Side-chain swaps in a minibinder against a Novosphingobium STAS domain protein

How do you cover a patch of leucines and phenylalanines while satisfying the glutamines and charged residues among them? That was the problem posed by a mostly helical site on a STAS domain-containing protein from an unclassified Novosphingobium.

The target: MSIVVESEIVRLVGACPVEDAEPLLLALQDDPQRVVDVSAMEGAHFAVLQLLALFARRIEGDFADPLLQRLSFAAPQPPAL

The starting minibinder, 89 residues long: MSLAERYYEVNINLFEVLREENGVSPSAEEALKRFLDEVLKNLNLSEEEFERIIREKFRELVREFPGLSEVFYDYFIFAKLFYKAVKRQ

The predicted pose of the binder on its target:
């Protein structure tokens, strides 16, 4: 249970231990526009959270843990519509 | 904002969330800032030299703040990952 990398999205599933950090980094460096879907994530090592905050340009879904919802994460600028 | 500036800001913000939850002293936050500065200063070194220096700085943090050893260990682990991220670019 961990990380699923697709062409335009990376899905974080279940517990995301420290071993998921490097694959997540690689997926986001390979395509910085990838969306990170956290809706199925139940927990994450601190390194995974640090990667989300530092490298994830778009995060979709709600964090299951309310404490994680309080963390500041990078997001795209709102459209100028 | 440069990657170095984002690295610093993100990691201070995460620590401040922990401070809100646990009442961590301002001196611990200042020590973390110094650790993050050491990471950024040493990105030019080889991986072996970088890791040796950053491990020494991590040990200093734990010695000064033993109750935060797990938190500082997580920052040490991420410093190694961040080094790899910088070198891949």
């Amino acid at each position: 249970m961990s990380i699923v990398v697709e062409s335009e999205i990376v899905r974080l599933v279940g517990a995301c231990p420290v071993e998921d950090a490097e694959p997540l980094l690689l997926a986001l460096q390979d395509d910085p526009q990838r969306v990170v879907d956290v809706s199925a994530m139940e927990g994450a090592h601190f390194a995974v959270l640090q990667l989300l905050a530092l490298f994830a340009r778009r995060i979709e879904g709600d964090f299951a843990d309310p404490l994680l919802q309080r963390l500041s994460f990078a997001a795209p600028q709102p459209p100028a519509l | 904002m440069s990657l170095a500036e984002r690295y610093y800001e993100v990691n201070i913000n995460l620590f401040e969330v922990l401070r809100e939850e646990n009442g961590v002293s301002p001196s611990a936050e200042e020590a973390l800032k110094r650790f993050l500065d050491e990471v950024l200063k040493n990105l030019n070194l080889s991986e072996e030299e970088f890791e040796r220096i950053i491990r020494e700085k991590f040990r200093e943090l734990v010695r000064e703040f033993p109750g935060l050893s797990e938190v500082f260990y997580d920052y040490f682990i991420f410093a190694k990952l961040f080094y790899k991220a910088v070198k891949r670019q």

Every structure and effect on binding here was a model's prediction, not a measurement. The binder faced the site with helices 1 and 4, and each mutant was made from the best design so far, which I'll call the template.

The first mutant combined L3Y in helix 1 with F82Y in helix 4, where the original residues touched target F55 and L54, respectively. With these swaps, engagement was predicted to be impaired. Y3 kept target F55 and added P79, but Y82 only grazed L54, perhaps because its hydroxyl suited that greasy spot poorly.

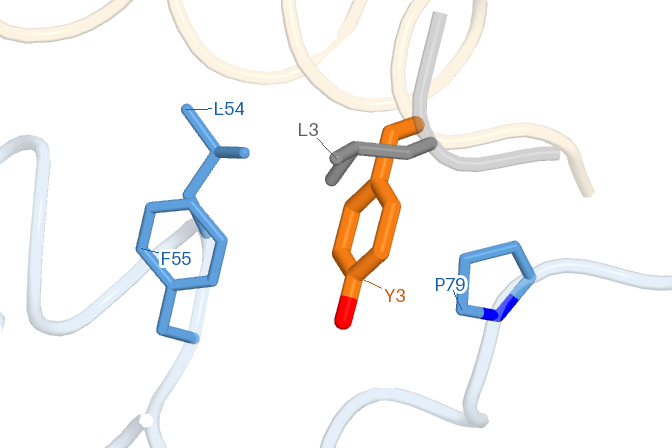
L3Y near target L54, F55 and P79, with the old side chain gray, the new one orange and target residues blue. These views use one predicted model apiece and draw its polar contacts as dashes; the description keeps to bonds found in a majority of the models.

Next came L14E and L81H. L14 had rested against target F46, Q50 and L71, and L81 against A21, E22, L25 and L51. Think of this pair as a large downgrade to predicted binding. The binder could no longer be placed reliably. Burying polar groups where leucines had been was the likely cost.

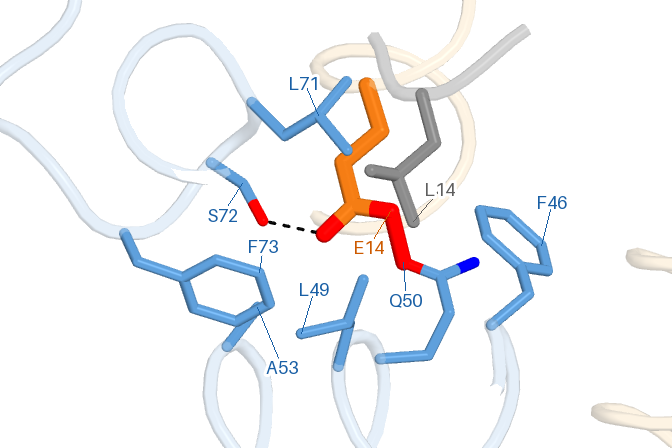
L14E among target F46, Q50 and L71.

D74I and F82D changed helix 4 residues that touched target F46 and L54, respectively. Under these swaps, computed affinity fell sharply, leaving no trustworthy complex to inspect. I'd suspect the carboxylate facing a leucine, though neither swap was tested alone.

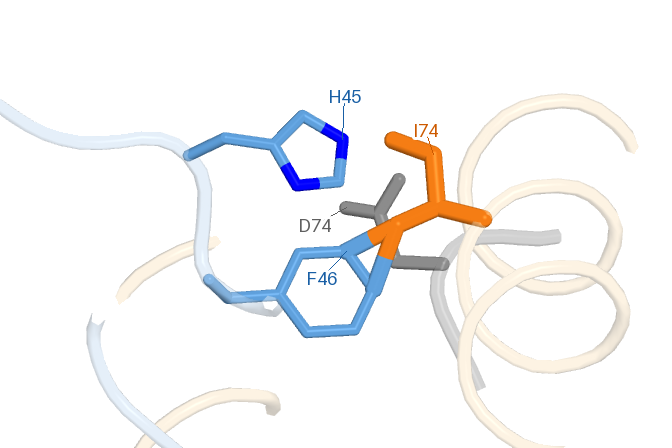
D74I beside target H45 and F46.

L81E and A85E replaced two residues lying against target L25. A85 also touched target F55 and hydrogen-bonded to Q29 through its backbone. This variant looked like a far worse binder than the template in the model, with no convincing placement. Two acids probably fitted badly on a nonpolar patch beside target E22.

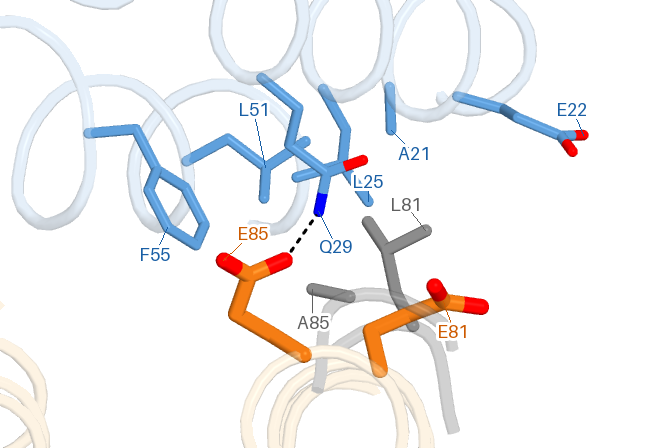
A85E and L81E near target E22, L25, Q29 and F55.

N13A in helix 1 and Y73H in helix 4 altered residues with no lasting target contact. Introduced into the binder, they improved predicted affinity, and this became the template. Binder A13 settled against target A74, while H73 stayed uninvolved. Binder R6 also gained target P78 and a hydrogen bond to the L54 backbone. Alanine's small size and taste for helices may have helped, though Y73H could have contributed indirectly.

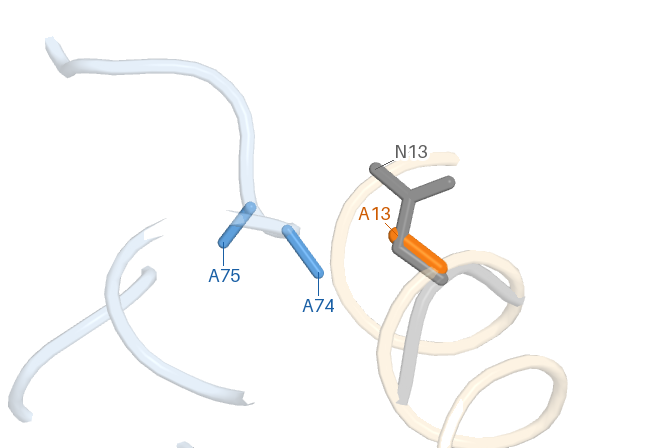
N13A beside target A74 and A75.

V10M came with R19M, both in helix 1. V10 had touched target A53, L54, A75 and P76, while R19 had no regular partner. With both aboard, engagement was expected to suffer. M10 traded target P76 for Q50, M19 found no partner, and binder R6 lost target P78. Contacts were also gained elsewhere, so the cause was unclear.

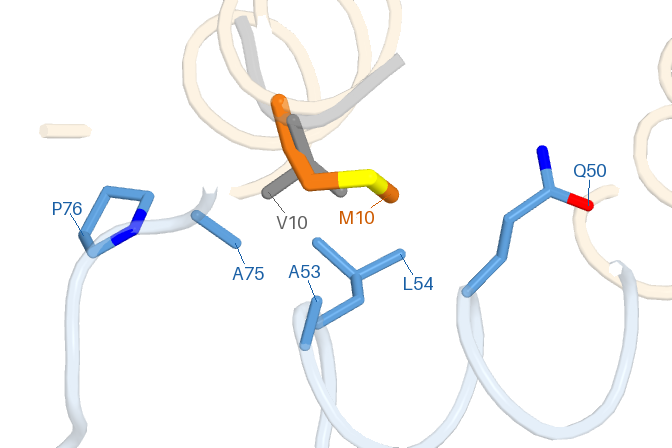
V10M among target Q50, A53, L54 and A75.

V10M then appeared with L14M and D74A. L14 still lay on target F46, Q50 and L71, while D74 touched F46 and hydrogen-bonded to H45. Think of the trio as a predicted upgrade, and it was carried forward. M10 again reached target Q50, M14 added L49, and binder A74 kept F46 without the hydrogen bond. Binder L18 and I77 picked up target L71 and V18, respectively. Flexible methionines may have filled the surface better, and losing a charge beside a phenylalanine may have helped, but no swap could be credited alone.

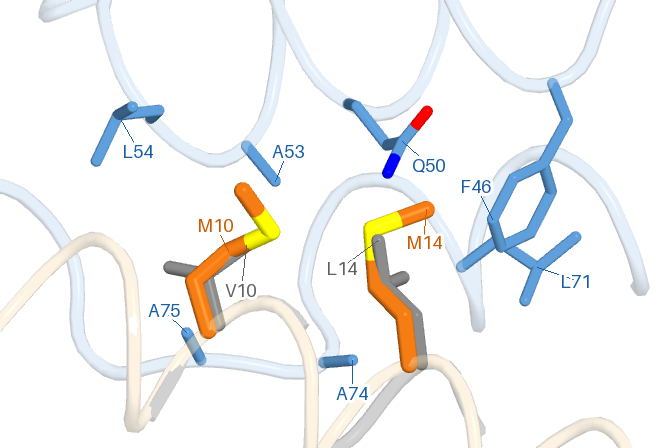
L14M and V10M against target F46, Q50, L54 and L71.

N22F in helix 1 and S25P in the following loop replaced residues without stable target contacts. Under these swaps, modelled affinity went up, and both joined the template. F22 only brushed target L67 and P25 had no partner, so contacts explained little. Proline might have stiffened the loop.

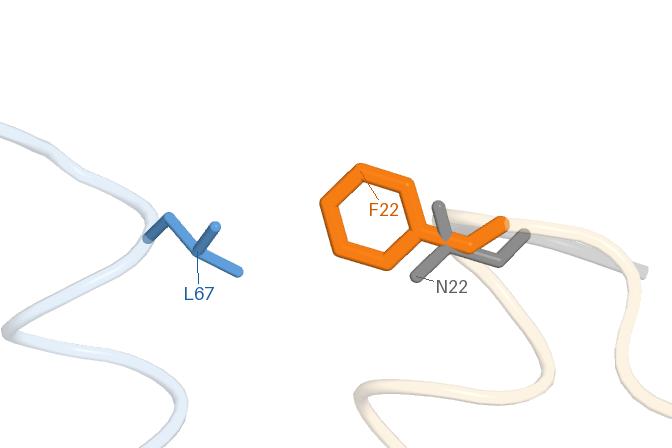
N22F near target L67.

V17R and A85L enlarged two small residues. V17 had sat on target R70 and L71, and A85 on L25 and F55. The model saw a much worse binder than the template. R17 hydrogen-bonded to the backbone of target R70 and S72 and touched F73, while L85 still touched Q29 but lost the hydrogen bond. Binder L3 and Y7 both left target L54, suggesting that the extra bulk shifted helix 1.

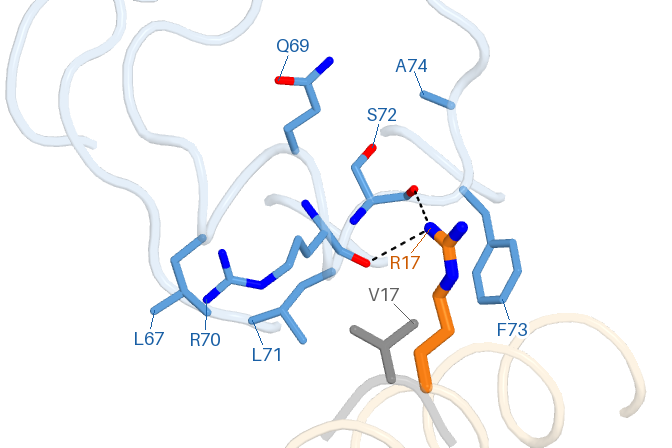
V17R near target R70, L71, S72 and F73.

Another mutant carried N11S, L18V and F78H. N11 had hydrogen-bonded to target Q50, L18 had touched F46 and L71, and F78 had covered Q50, L51 and L54. Introduced together, the swaps compromised predicted affinity. S11 lost its partner, V18 lost target L71, and H78 lost L54. Each smaller side chain seemed to fall short.

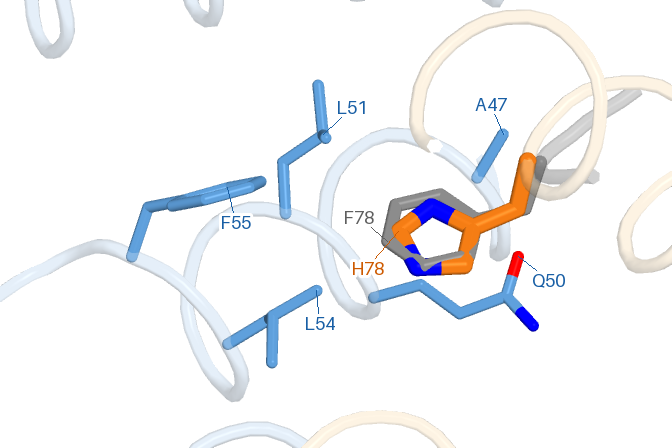
F78H beside target Q50, L51 and L54.

M10N, N11H and A13L all fell in helix 1. M10 had spanned target Q50, A53, L54 and A75, N11 had bonded to Q50, and A13 had met target A74. With these changes, engagement was predicted to be severely impaired. N10 held only target A53, adding a bond to its backbone, H11 hardly reached Q50, and L13 moved onto R70 and L71, which binder V17 left. Lost nonpolar coverage and a displaced helix were plausible causes.

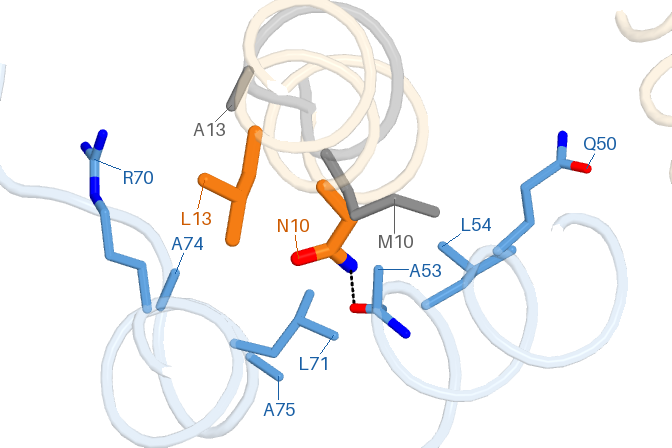
M10N and A13L near target A53, L54, R70 and L71.

R6F, E21K and R88N changed the binder's charged rim. R6 had hydrogen-bonded to the target's L54 backbone, while E21 and R88 formed salt bridges with target R70 and D30, respectively. Think of this set as a major downgrade in computed binding. Those links all vanished, although F6 lay against target L54, P76 and P78, and N88 still bonded to Q29. K21 may also have been repelled by target R70.

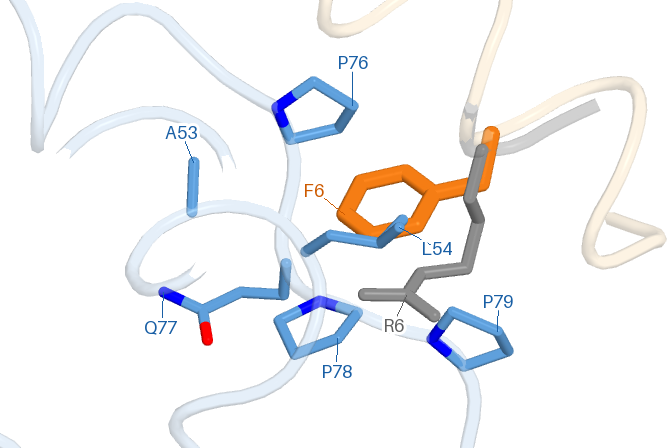
R6F near target L54, P76 and P78.

M14Y arrived with K33R and Y75F. M14 had nestled among target F46, L49, Q50 and L71, Y75 had touched F46, and K33 in helix 2 had no partner. Under these swaps, predicted affinity dropped steeply. Y14 exchanged target L49 for F73, F75 left F46 and only skimmed Q50, and R33 stayed uninvolved. A rigid ring may have fitted position 14 poorly, though the lost contact at 75 could also have mattered.

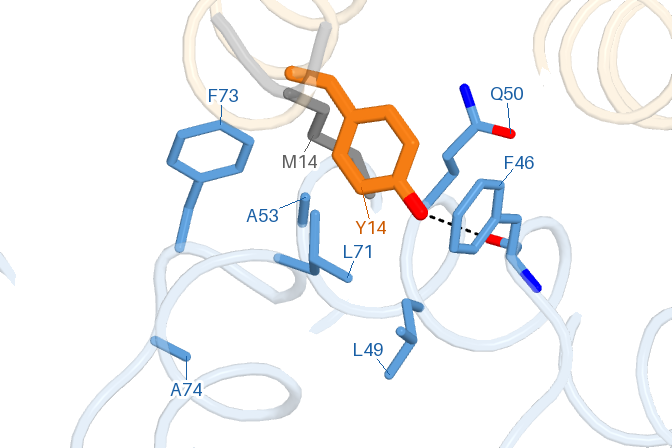
M14Y among target F46, L49, L71 and F73.

M14I and F78Y changed two residues flanking target Q50, one reaching F46, L49 and L71, the other L51 and L54. The variant looked far weaker than the template in the prediction, which gave no dependable binding arrangement. Branching near the backbone or a buried hydroxyl could have spoiled a close fit.

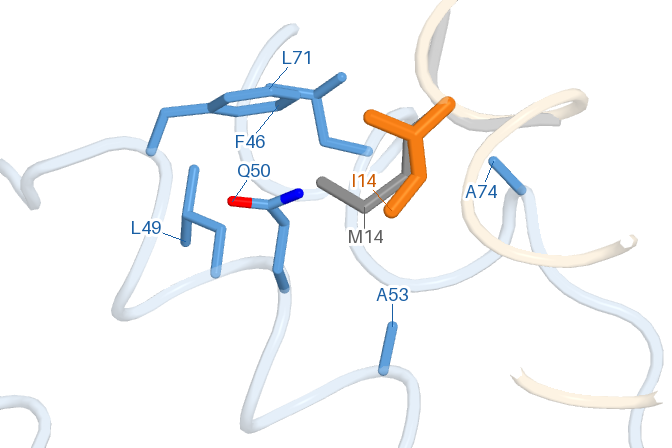
M14I among target F46, L49, Q50 and L71.

L18I, F78I and R88K followed. L18 had touched target F46 and L71, F78 had touched Q50, L51 and L54, and R88 had engaged L26, Q29 and D30. Introduced into the binder, they badly compromised modelled affinity. I18 kept its partners, but I78 and nearby F82 both lost target L54, and K88 gave up the hydrogen bond and salt bridge. Matching greasiness or charge apparently could not replace shape and reach.

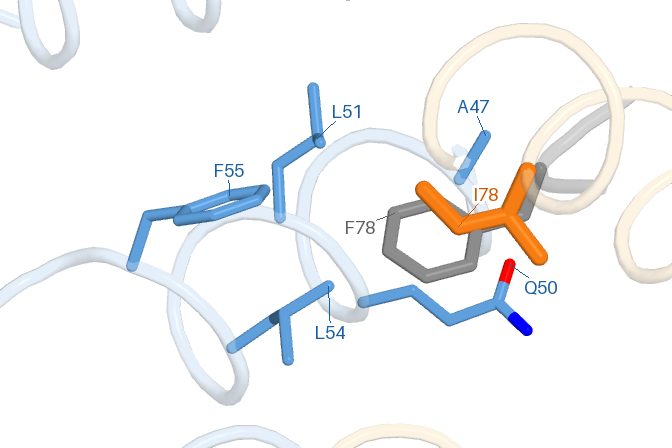
F78I beside target Q50, L51 and L54.

R6V and E21W sat toward opposite ends of helix 1. R6 had engaged target L54 and P78, and E21 had engaged L67 and R70. With this pair, engagement was expected to be greatly impaired. V6 touched only target L54, without the hydrogen bond, and W21 lay on P66 and L67, without the salt bridge. Nonpolar contact seemed a poor substitute for those polar links.

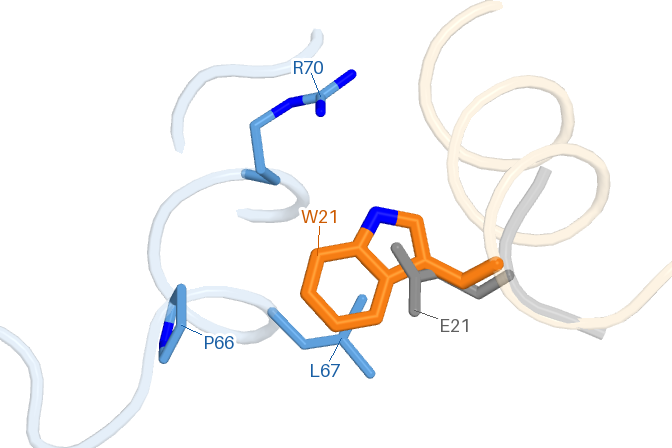
E21W near target P66, L67 and R70.

M10W, Y75W and F78M reworked the middle of the interface, where M10 and F78 had shared target Q50 and L54, and Y75 had touched F46. Think of them as a large predicted downgrade. W10 retained only target A53, W75 stayed on F46, and M78 shifted to F46, A47 and Q50. Binder M14 also lost target L49 and Q50, so tryptophan's bulk may have pried the surfaces apart.

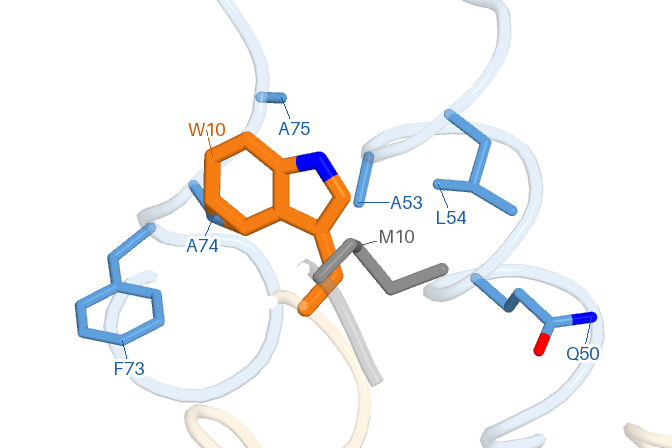
M10W near target Q50, A53, L54 and A75.

The best design overall carried V10M, N13A, L14M, N22F, S25P, Y73H and D74A, and was predicted to bind far better than the start, with a confidently modelled interface.

Its sequence: MSLAERYYEMNIAMFEVLREEFGVPPSAEEALKRFLDEVLKNLNLSEEEFERIIREKFRELVREFPGLSEVFHAYFIFAKLFYKAVKRQ

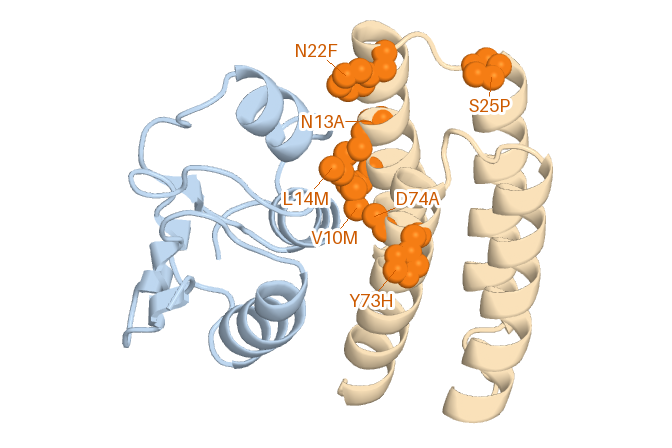
The whole final complex, with the target pale blue, the binder pale orange and side chains that differ from the start as orange spheres.

For this target, the predictions favored a closely fitted nonpolar center. On the binder, that meant flexible M10 and M14, L18 on target F46 and L71, F78 and F82 on target L54, and L81 and a small A85 on target L25. Alanine suited binder positions 13 and 74. The favored polar links ran from binder N11 to target Q50, R6 to the L54 backbone, E20 and E21 to R70, K84 to E22, and R88 to Q29 and D30.

Because the swaps came in groups, these preferences remain inferences. Still, the predictions argued against putting charges or polar groups on the greasy patch, crowding binder positions 10, 13, 14, 17 or 85, replacing F78, or giving up the rim's salt bridges.